# Minibinder variants against an ascorbate transporter

The target was the PTS system ascorbate-specific transporter subunits IICB from Bacillaceae, possibly a single domain of it.

Target sequence: MKKVLVVCSGGLGTSLVLKLQVKQHFHEWELDDVIVEQSDVSAASFMKADLIIGAKQVVQHLQVKETEILGLSFIADRALVKESLENANTVKRWRERV

Starting minibinder: NNVHLSAGERRRLKRELLFYMKAIMGGQPGFSPDLGREFVDKLDDDDFMELYNKMKAEYEAMQQ

The predicted pose of the binder on its target:
Amino acid sequence: MKKVLVVCSGGLGTSLVLKLQVKQHFHEWELDDVIVEQSDVSAASFMKADLIIGAKQVVQHLQVKETEILGLSFIADRALVKESLENANTVKRWRERV
Amino acid sequence: NNVHLSAGERRRLKRELLFYMKAIMGGQPGFSPDLGREFVDKLDDDDFMELYNKMKAEYEAMQQ
């Protein structure tokens, strides 16, 4: 199972924009078996995920074994979000057919 | 259970949504009205309405 957590500081509309952009990028890459869920930072260490993405200030201190963590300098930058996902080792593995 | 919007309703609410997004996020680096429009247009009606309601609520809280 492929799982991505979008980690936010609260239930703000800005956080939902990030989640929906992440879902759209995976769909564009034909990775429709990826589950994308929102989580707060306190819950993220207890949830199993392959990838965590969020604002750098929110995720920079997370230490989660066997989970790749992506900190975004600017969460409102759609191109930056896409680039950050494309460069992630987890996403590269999912997109490659070996 | 699924939300369904007529094309006219979707266009009207989209104008409001883009206004709210610009008010909340428009000062952030990398935000673009064109990219926001592309993102919003690809949303299904359920996701669109969820986003609209949350952004409207956030905008109204800023006015308080």
């Amino acid at each position: 199972m492929k799982k991505v957590l979008v980690v936010c500081s609260g239930g703000l509309g800005t956080s939902l924009v990030l989640k929906l952009q992440v879902k759209q990028h995976f769909h564009e890459w034909e990775l429709d078996d990826v589950i994308v869920e929102q989580s707060d930072v306190s819950a993220a260490s207890f949830m199993k995920a392959d990838l965590i993405i969020g604002a750098k200030q929110v995720v920079q201190h997370l230490q989660v074994k066997e989970t790749e963590i992506l900190g975004l300098s600017f969460i409102a930058d759609r191109a930056l979000v896409k680039e950050s996902l494309e460069n992630a080792n987890t996403v590269k593995r999912w997109r490659e057919r070996v | 259970n699924n939300v369904h919007l007529s094309a006219g309703e979707r266009r009207r609410l989209k104008r409001e949504l883009l206004f709210y997004m610009k008010a909340i996020m428009g000062g952030q680096p990398g935000f673009s009205p064109d990219l926001g429009r592309e993102f919003v247009d690809k949303l299904d009606d359920d996701d669109f309405m969820e986003l609209y309601n949350k952004m409207k609520a956030e905008y109204e809280a800023m006015q308080q």

All structures and binding effects described here were computed predictions, and none was measured.

## Helices 2 and 3 of the binder

The first variant combined G36Q and K54R. Binder Gly36, in helix 2, had no stable target contact, while Lys54, in helix 3, lay against target Leu16. The pair was superior by the score and became the template, the design on which further changes were made. Gln36 hydrogen-bonded to target Gln21, and Arg54 reached target Leu12 and Gly13 as well as Leu16. Binder Phe31 and Met55 also gained contacts with target Ala76 and Val17, respectively. Both longer side chains plausibly helped, but their effects were not separated.

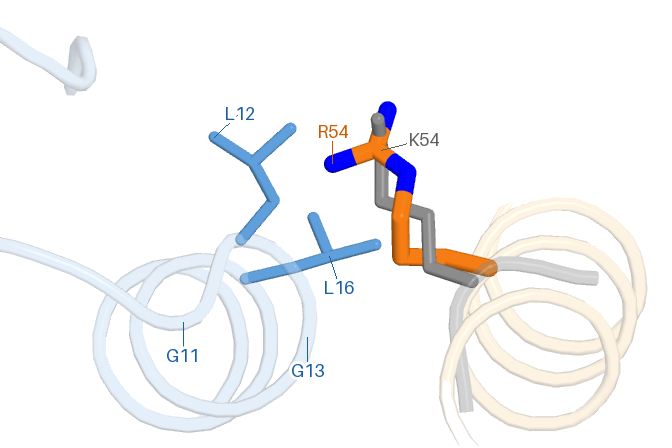
K54R beside target Gly11, Leu12, Gly13 and Leu16, with the old side chain gray, the new one orange and the target's residues blue. Each close-up shows one of several predicted models, with close polar atoms joined by dashes; only those that persist from model to model count as bonds in the text.

Next, L35S replaced a helix 2 leucine that rested against target Arg78. This variant was expected to be a stronger binder and took over as the template. Ser35 formed hydrogen bonds to Arg78, one involving the backbone, although binder Lys42 now sat close to that like charge. A small polar residue probably suited the arginine better because it offered hydrogen bonds that a leucine side chain could not.

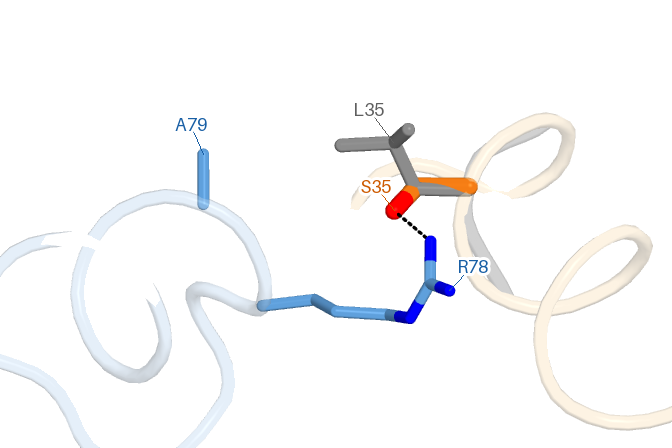
L35S with target Arg78 and Ala79.

## Helix 1 and the connecting loops

I24V shortened a helix 1 residue that only grazed target Thr14, and D44S altered a loop residue with no lasting target contact. The score was essentially unchanged, so the template stayed. Neither new residue held a contact. Binder Gln28 gained a hydrogen bond to target Thr14, and Arg54 touched target Gly13, without evident benefit.

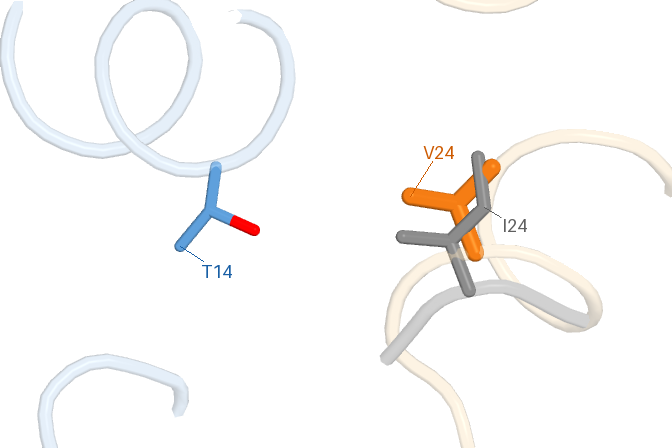
I24V near target Thr14.

Q28E and P33E introduced two acidic residues. Binder Gln28 sat in a loop against target Ala76, and Pro33, in helix 2, did not engage the target. Predicted binding was about the same, and the pair was not kept. Glu28 still lay against Ala76 and Glu33 found no partner, which suggested that the added charges had little to interact with.

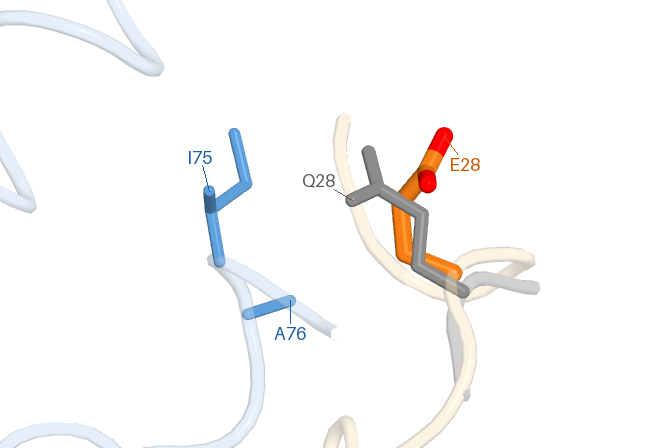
Q28E beside target Ile75 and Ala76.

## The contacts with target Arg78 and Leu16

Four changes came together in L5F, A7S, S35I and R54K. Binder Leu5 and Ala7 were off the interface, Ser35 hydrogen-bonded to target Arg78, and Arg54 lay on target Leu16. The variant was far inferior by the score and was dropped. Phe5 and Ser7 made no contacts, and Lys54 touched target Leu12 instead of Leu16. Ile35 leaned on Arg78 without hydrogen bonds, and the salt bridge from binder Glu38 to that arginine was lost. Disruption of these polar contacts was a likely cause, though no change was isolated.

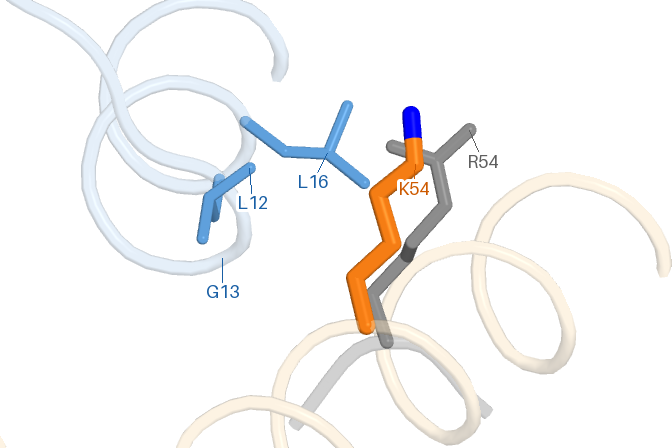
R54K with target Leu12, Gly13 and Leu16.

E50D shortened a helix 3 glutamate that lay against target Leu16. It scored level with the template, which was retained. Asp50 still reached Leu16, so the extra methylene of glutamate appeared dispensable.

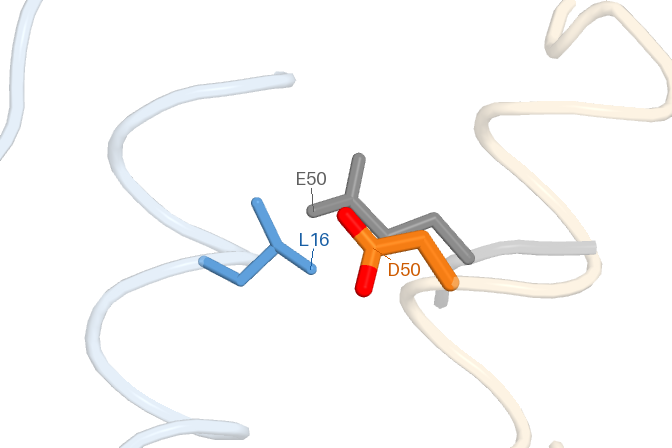
E50D next to target Leu16.

## Facing target Val17 and the Phe74 loop

In helix 1, I24L was paired with M25F. Binder Ile24 brushed target Thr14, while Met25 nestled against target Val17 and Ala76. A weaker binder was expected, and the pair was set aside. Leu24 made no stable contact, whereas Phe25 kept both of methionine's partners and added Thr14. Elsewhere, the binder lost the backbone hydrogen bond between Ser35 and target Arg78, the bond from Gln36 to target Gln21, and the contact of Leu51 with Val17. The rigid ring may have gained its local contact by displacing the other helices.

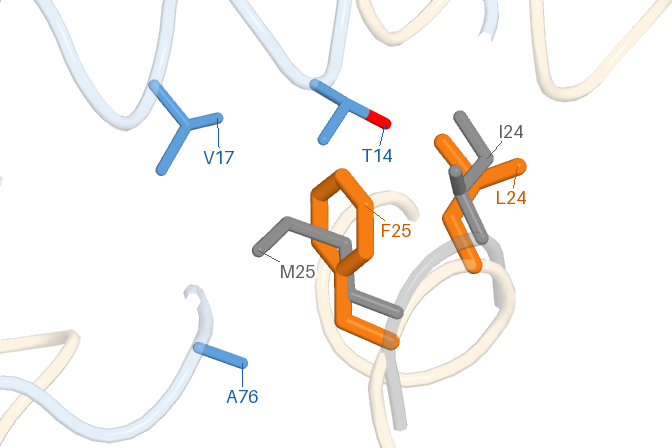
M25F and I24L with target Thr14, Val17 and Ala76.

G30M added a side chain at a loop position that had only skimmed target Ala76 and Asp77. Expected binding hardly moved, and glycine stayed. Met30 settled against target Phe74 and Asp77, but binder Met25 lost Ala76, so the gain and loss may have cancelled.

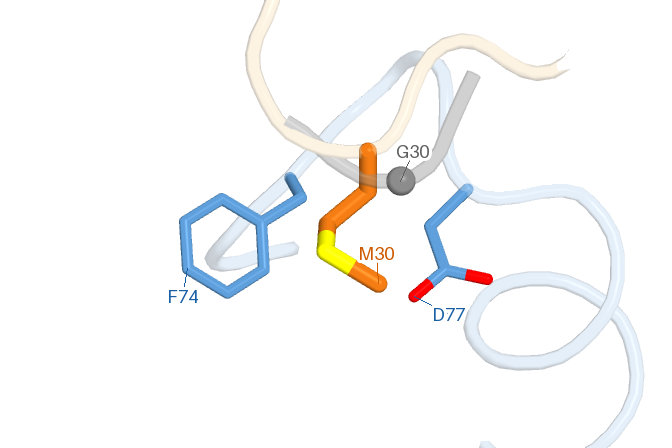
G30M beside target Phe74 and Asp77.

The neighboring change, P29M, replaced a proline resting on target Phe74. The result was comparable by the score and was not carried forward. Met29 covered the same ring, suggesting that either nonpolar side chain could serve there.

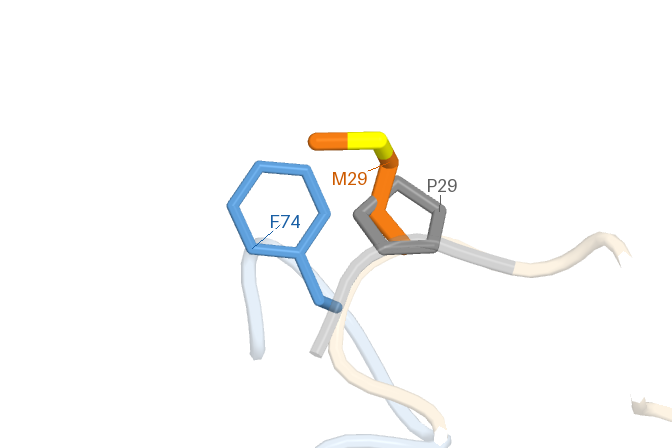
P29M against target Phe74.

## The center of the interface and its periphery

Another variant carried D34A, F39L, D45Y and R54T. Binder Asp34 and Asp45 had no regular partners on the target, and Arg54 touched target Leu16. Phe39, in helix 2, spanned target Val17, Leu20, Gln21, Gln24 and Arg78, with a backbone hydrogen bond to Gln24. The variant roughly matched the template by the score and did not replace it.

Ala34 and Tyr45 stayed off the target, while Thr54 touched target Leu12 and Leu16. Leu39 gave up Val17 and Arg78 but kept the other contacts. Binder Ser35 now lay against Arg78 without hydrogen bonds, and Gln36 lost its bond to Gln21. The contacts did not explain why these losses cost so little.

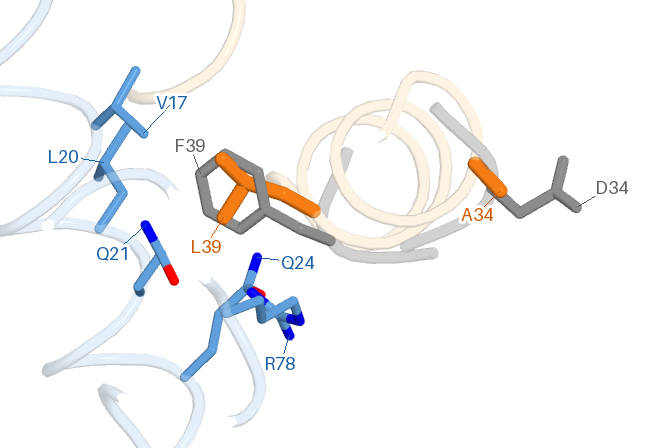
F39L and D34A, shown with target Val17, Leu20, Gln21, Gln24 and Arg78.

D46E and N53D altered two helix 3 residues that made no persistent target contact. No real difference in binding was predicted, and the template stood. Both new side chains also stayed clear of the target, consistent with tolerant positions.

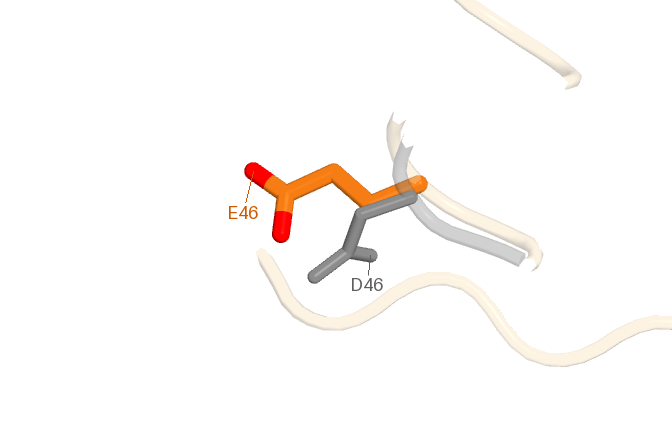
D46E, with no target residue close enough to be drawn.

S35R and E50R placed arginines where binder Ser35 had hydrogen-bonded to target Arg78 and Glu50 had touched target Leu16. This variant was expected to be a much weaker binder and was discarded. Arg50 kept the Leu16 contact and Arg54 gained target Gly13, but Arg35 only grazed target Arg78 and Ala79. The hydrogen bonds from position 35 disappeared, as did the salt bridge from binder Glu38. A long positive side chain facing Arg78 was the likelier problem, although E50R could have contributed.

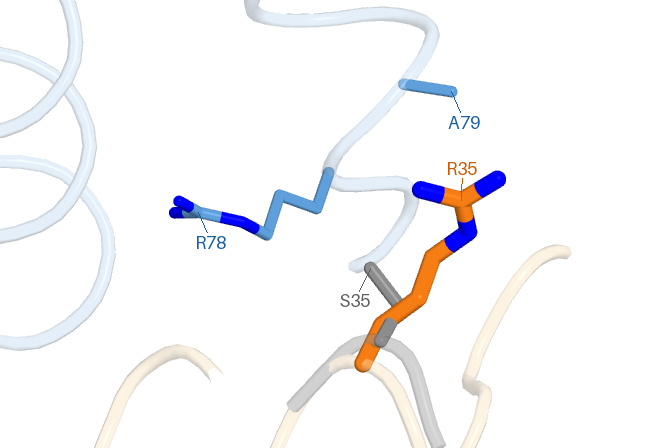
S35R near target Arg78 and Ala79.

I24V and N53D then returned, joined by S32N and E60D. Of the binder residues replaced, only Ile24 touched the target, lightly, at Thr14. The combination was superior by the score, and all four changes entered the template. Val24 still just brushed Thr14, and the other three had no stable contacts, so the interface offered no explanation. I24V and N53D had each appeared in a neutral pair, but that did not establish which change mattered here.

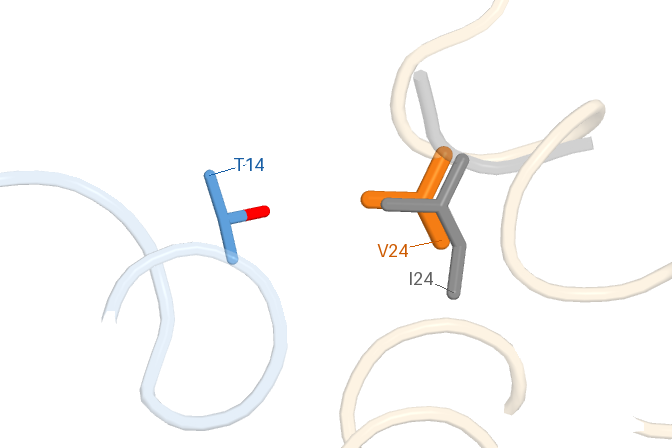
I24V alongside target Thr14.

## Around target Leu20 and Gln24

L43P changed the loop leucine between binder helices 2 and 3, which lay against target Leu20. It proved inferior by the score, and leucine was kept. Pro43 scarcely reached Leu20. Binder Phe39 lost target Val17 and its backbone hydrogen bond to target Gln24, while Gln36 exchanged its bond to target Gln21 for contact with Arg78. The short, constrained proline probably both weakened the hydrophobic contact and shifted helix 2.

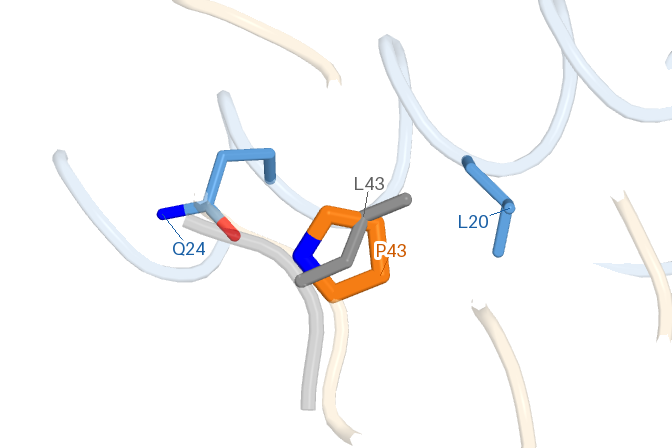
L43P with target Leu20 and Gln24.

S35D, F39L, D53N and M55F were tried together. Binder Ser35 had bonded to target Arg78, Phe39 had stretched across target Val17, Leu20, Gln21, Gln24 and Arg78, and Met55 had covered target Gly13. Asp53 had no target partner. The variant was expected to be a weaker binder and was not adopted.

Despite its opposite charge, Asp35 lay against Arg78 without a salt bridge or hydrogen bond. Leu39 again lost Val17 and Arg78, Phe55 added Val17, and Asn53 remained free. The binder also lost the hydrogen bonds from Gln36 to target Gln21 and from Glu58 to the backbone of target Thr14, plus the contact of Leu51 with Val17. Since F39L had been tolerated in another combination, the other changes were the more likely cause.

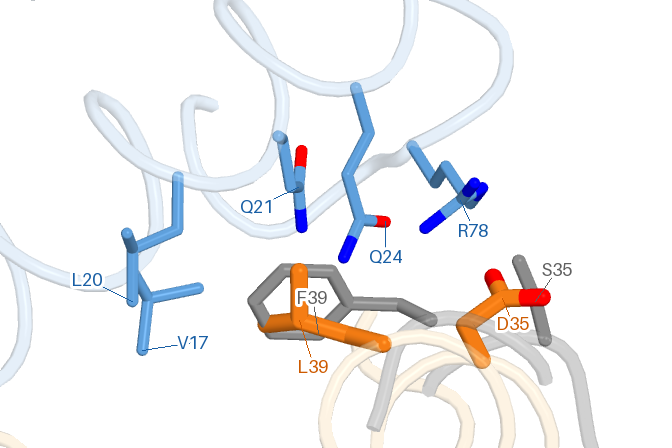
F39L and S35D with target Val17, Leu20, Gln21, Gln24 and Arg78.

L43F put an aromatic ring in place of the binder leucine on target Leu20. By the score it was far inferior, leaving the template as it was. Phe43 still touched Leu20, but binder Gln36 lost its bond to target Gln21 and Glu38 lost its salt bridge to target Arg78. Binder Lys42 also moved away from that arginine. The bulkier ring probably pushed helix 2 out of place, so with the proline result this pointed to a site sensitive to size and shape.

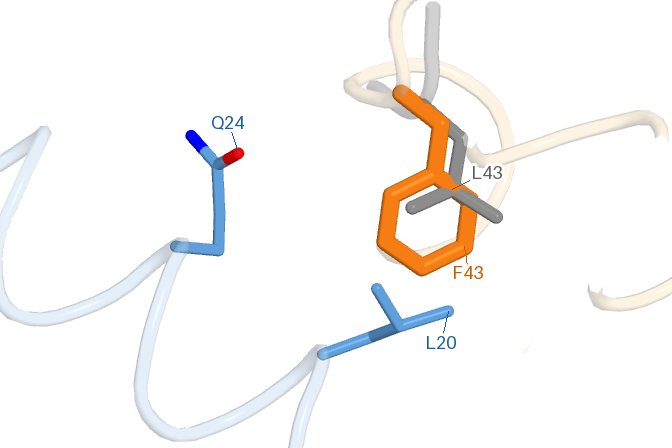
L43F beside target Leu20 and Gln24.

P29A, F39I, K42L and E58Q spanned the interface. Binder Pro29 rested on target Phe74, and Phe39 held its broad patch around target Leu20. Lys42 touched target Gln24 and formed a salt bridge with target Glu28, while lying near Arg78. Glu58 touched target Gly11 and hydrogen-bonded to Thr14 and to the backbone at Gly13 and Thr14. A much weaker binder was expected, and the changes were rejected.

Ala29 kept Phe74, but Ile39 retained only Gln21 and Arg78. Leu42 kept Gln24 without the salt bridge, and Gln58 bonded only to the target backbone at Gly10 and Gly13. Binder Met25 and Gln28 both lost target Ala76, and Ser35 lost its backbone bond to Arg78. Lost hydrophobic coverage and lost charged contacts could each have contributed.

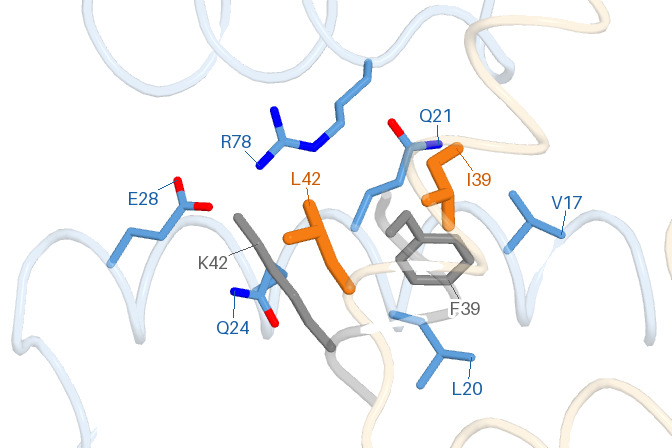
F39I and K42L with target Val17, Leu20, Gln21, Gln24, Glu28 and Arg78.

## What the target wanted from a binder

The best design carried I24V, S32N, L35S, G36Q, N53D, K54R and E60D. It was far superior to the start by the score, and its interface was predicted with confidence.

Final sequence: NNVHLSAGERRRLKRELLFYMKAVMGGQPGFNPDSQREFVDKLDDDDFMELYDRMKAEYDAMQQ

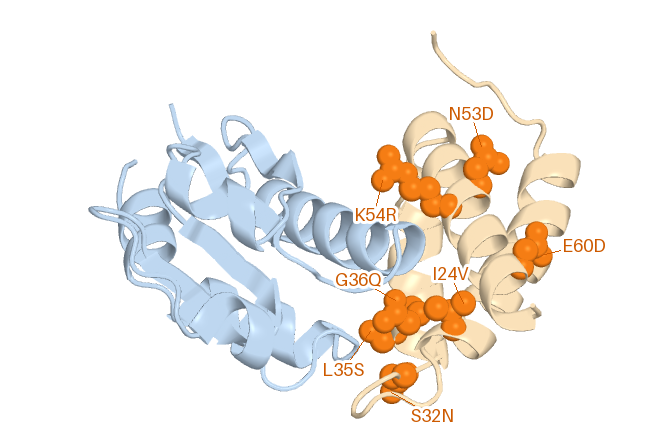
The final complex, with the target pale blue, the binder pale orange and the side chains that differ from the start as orange spheres.

The predictions favored hydrophobic cover over target Leu16, Val17 and Leu20, supplied by binder Met25, Phe39, Leu43 and Leu51. Leucine was preferred at position 43 over both proline and phenylalanine. At position 39, phenylalanine gave the broadest coverage, though leucine was tolerated in one combination.

Around this patch, the predictions favored polar partners. The clearest case was a small hydrogen-bonding serine at binder position 35, facing target Arg78 alongside Glu38. Gln36 and Arg54 were favored as a pair, meeting target Gln21 and the Leu12 and Leu16 surface, respectively. Binder Lys42 and Asp47 formed salt bridges with target Glu28 and Lys23, and Glu58 bonded to target Gly13 and Thr14, though none of these three was tested alone. Binder positions 29, 30 and 50 accepted the single changes tried.

The predictions argued against proline or an aromatic ring at binder position 43, and against leucine at 35. On the weaker evidence of combined changes, they also disfavored isoleucine, arginine or aspartate at 35, phenylalanine at 25, and isoleucine at 39.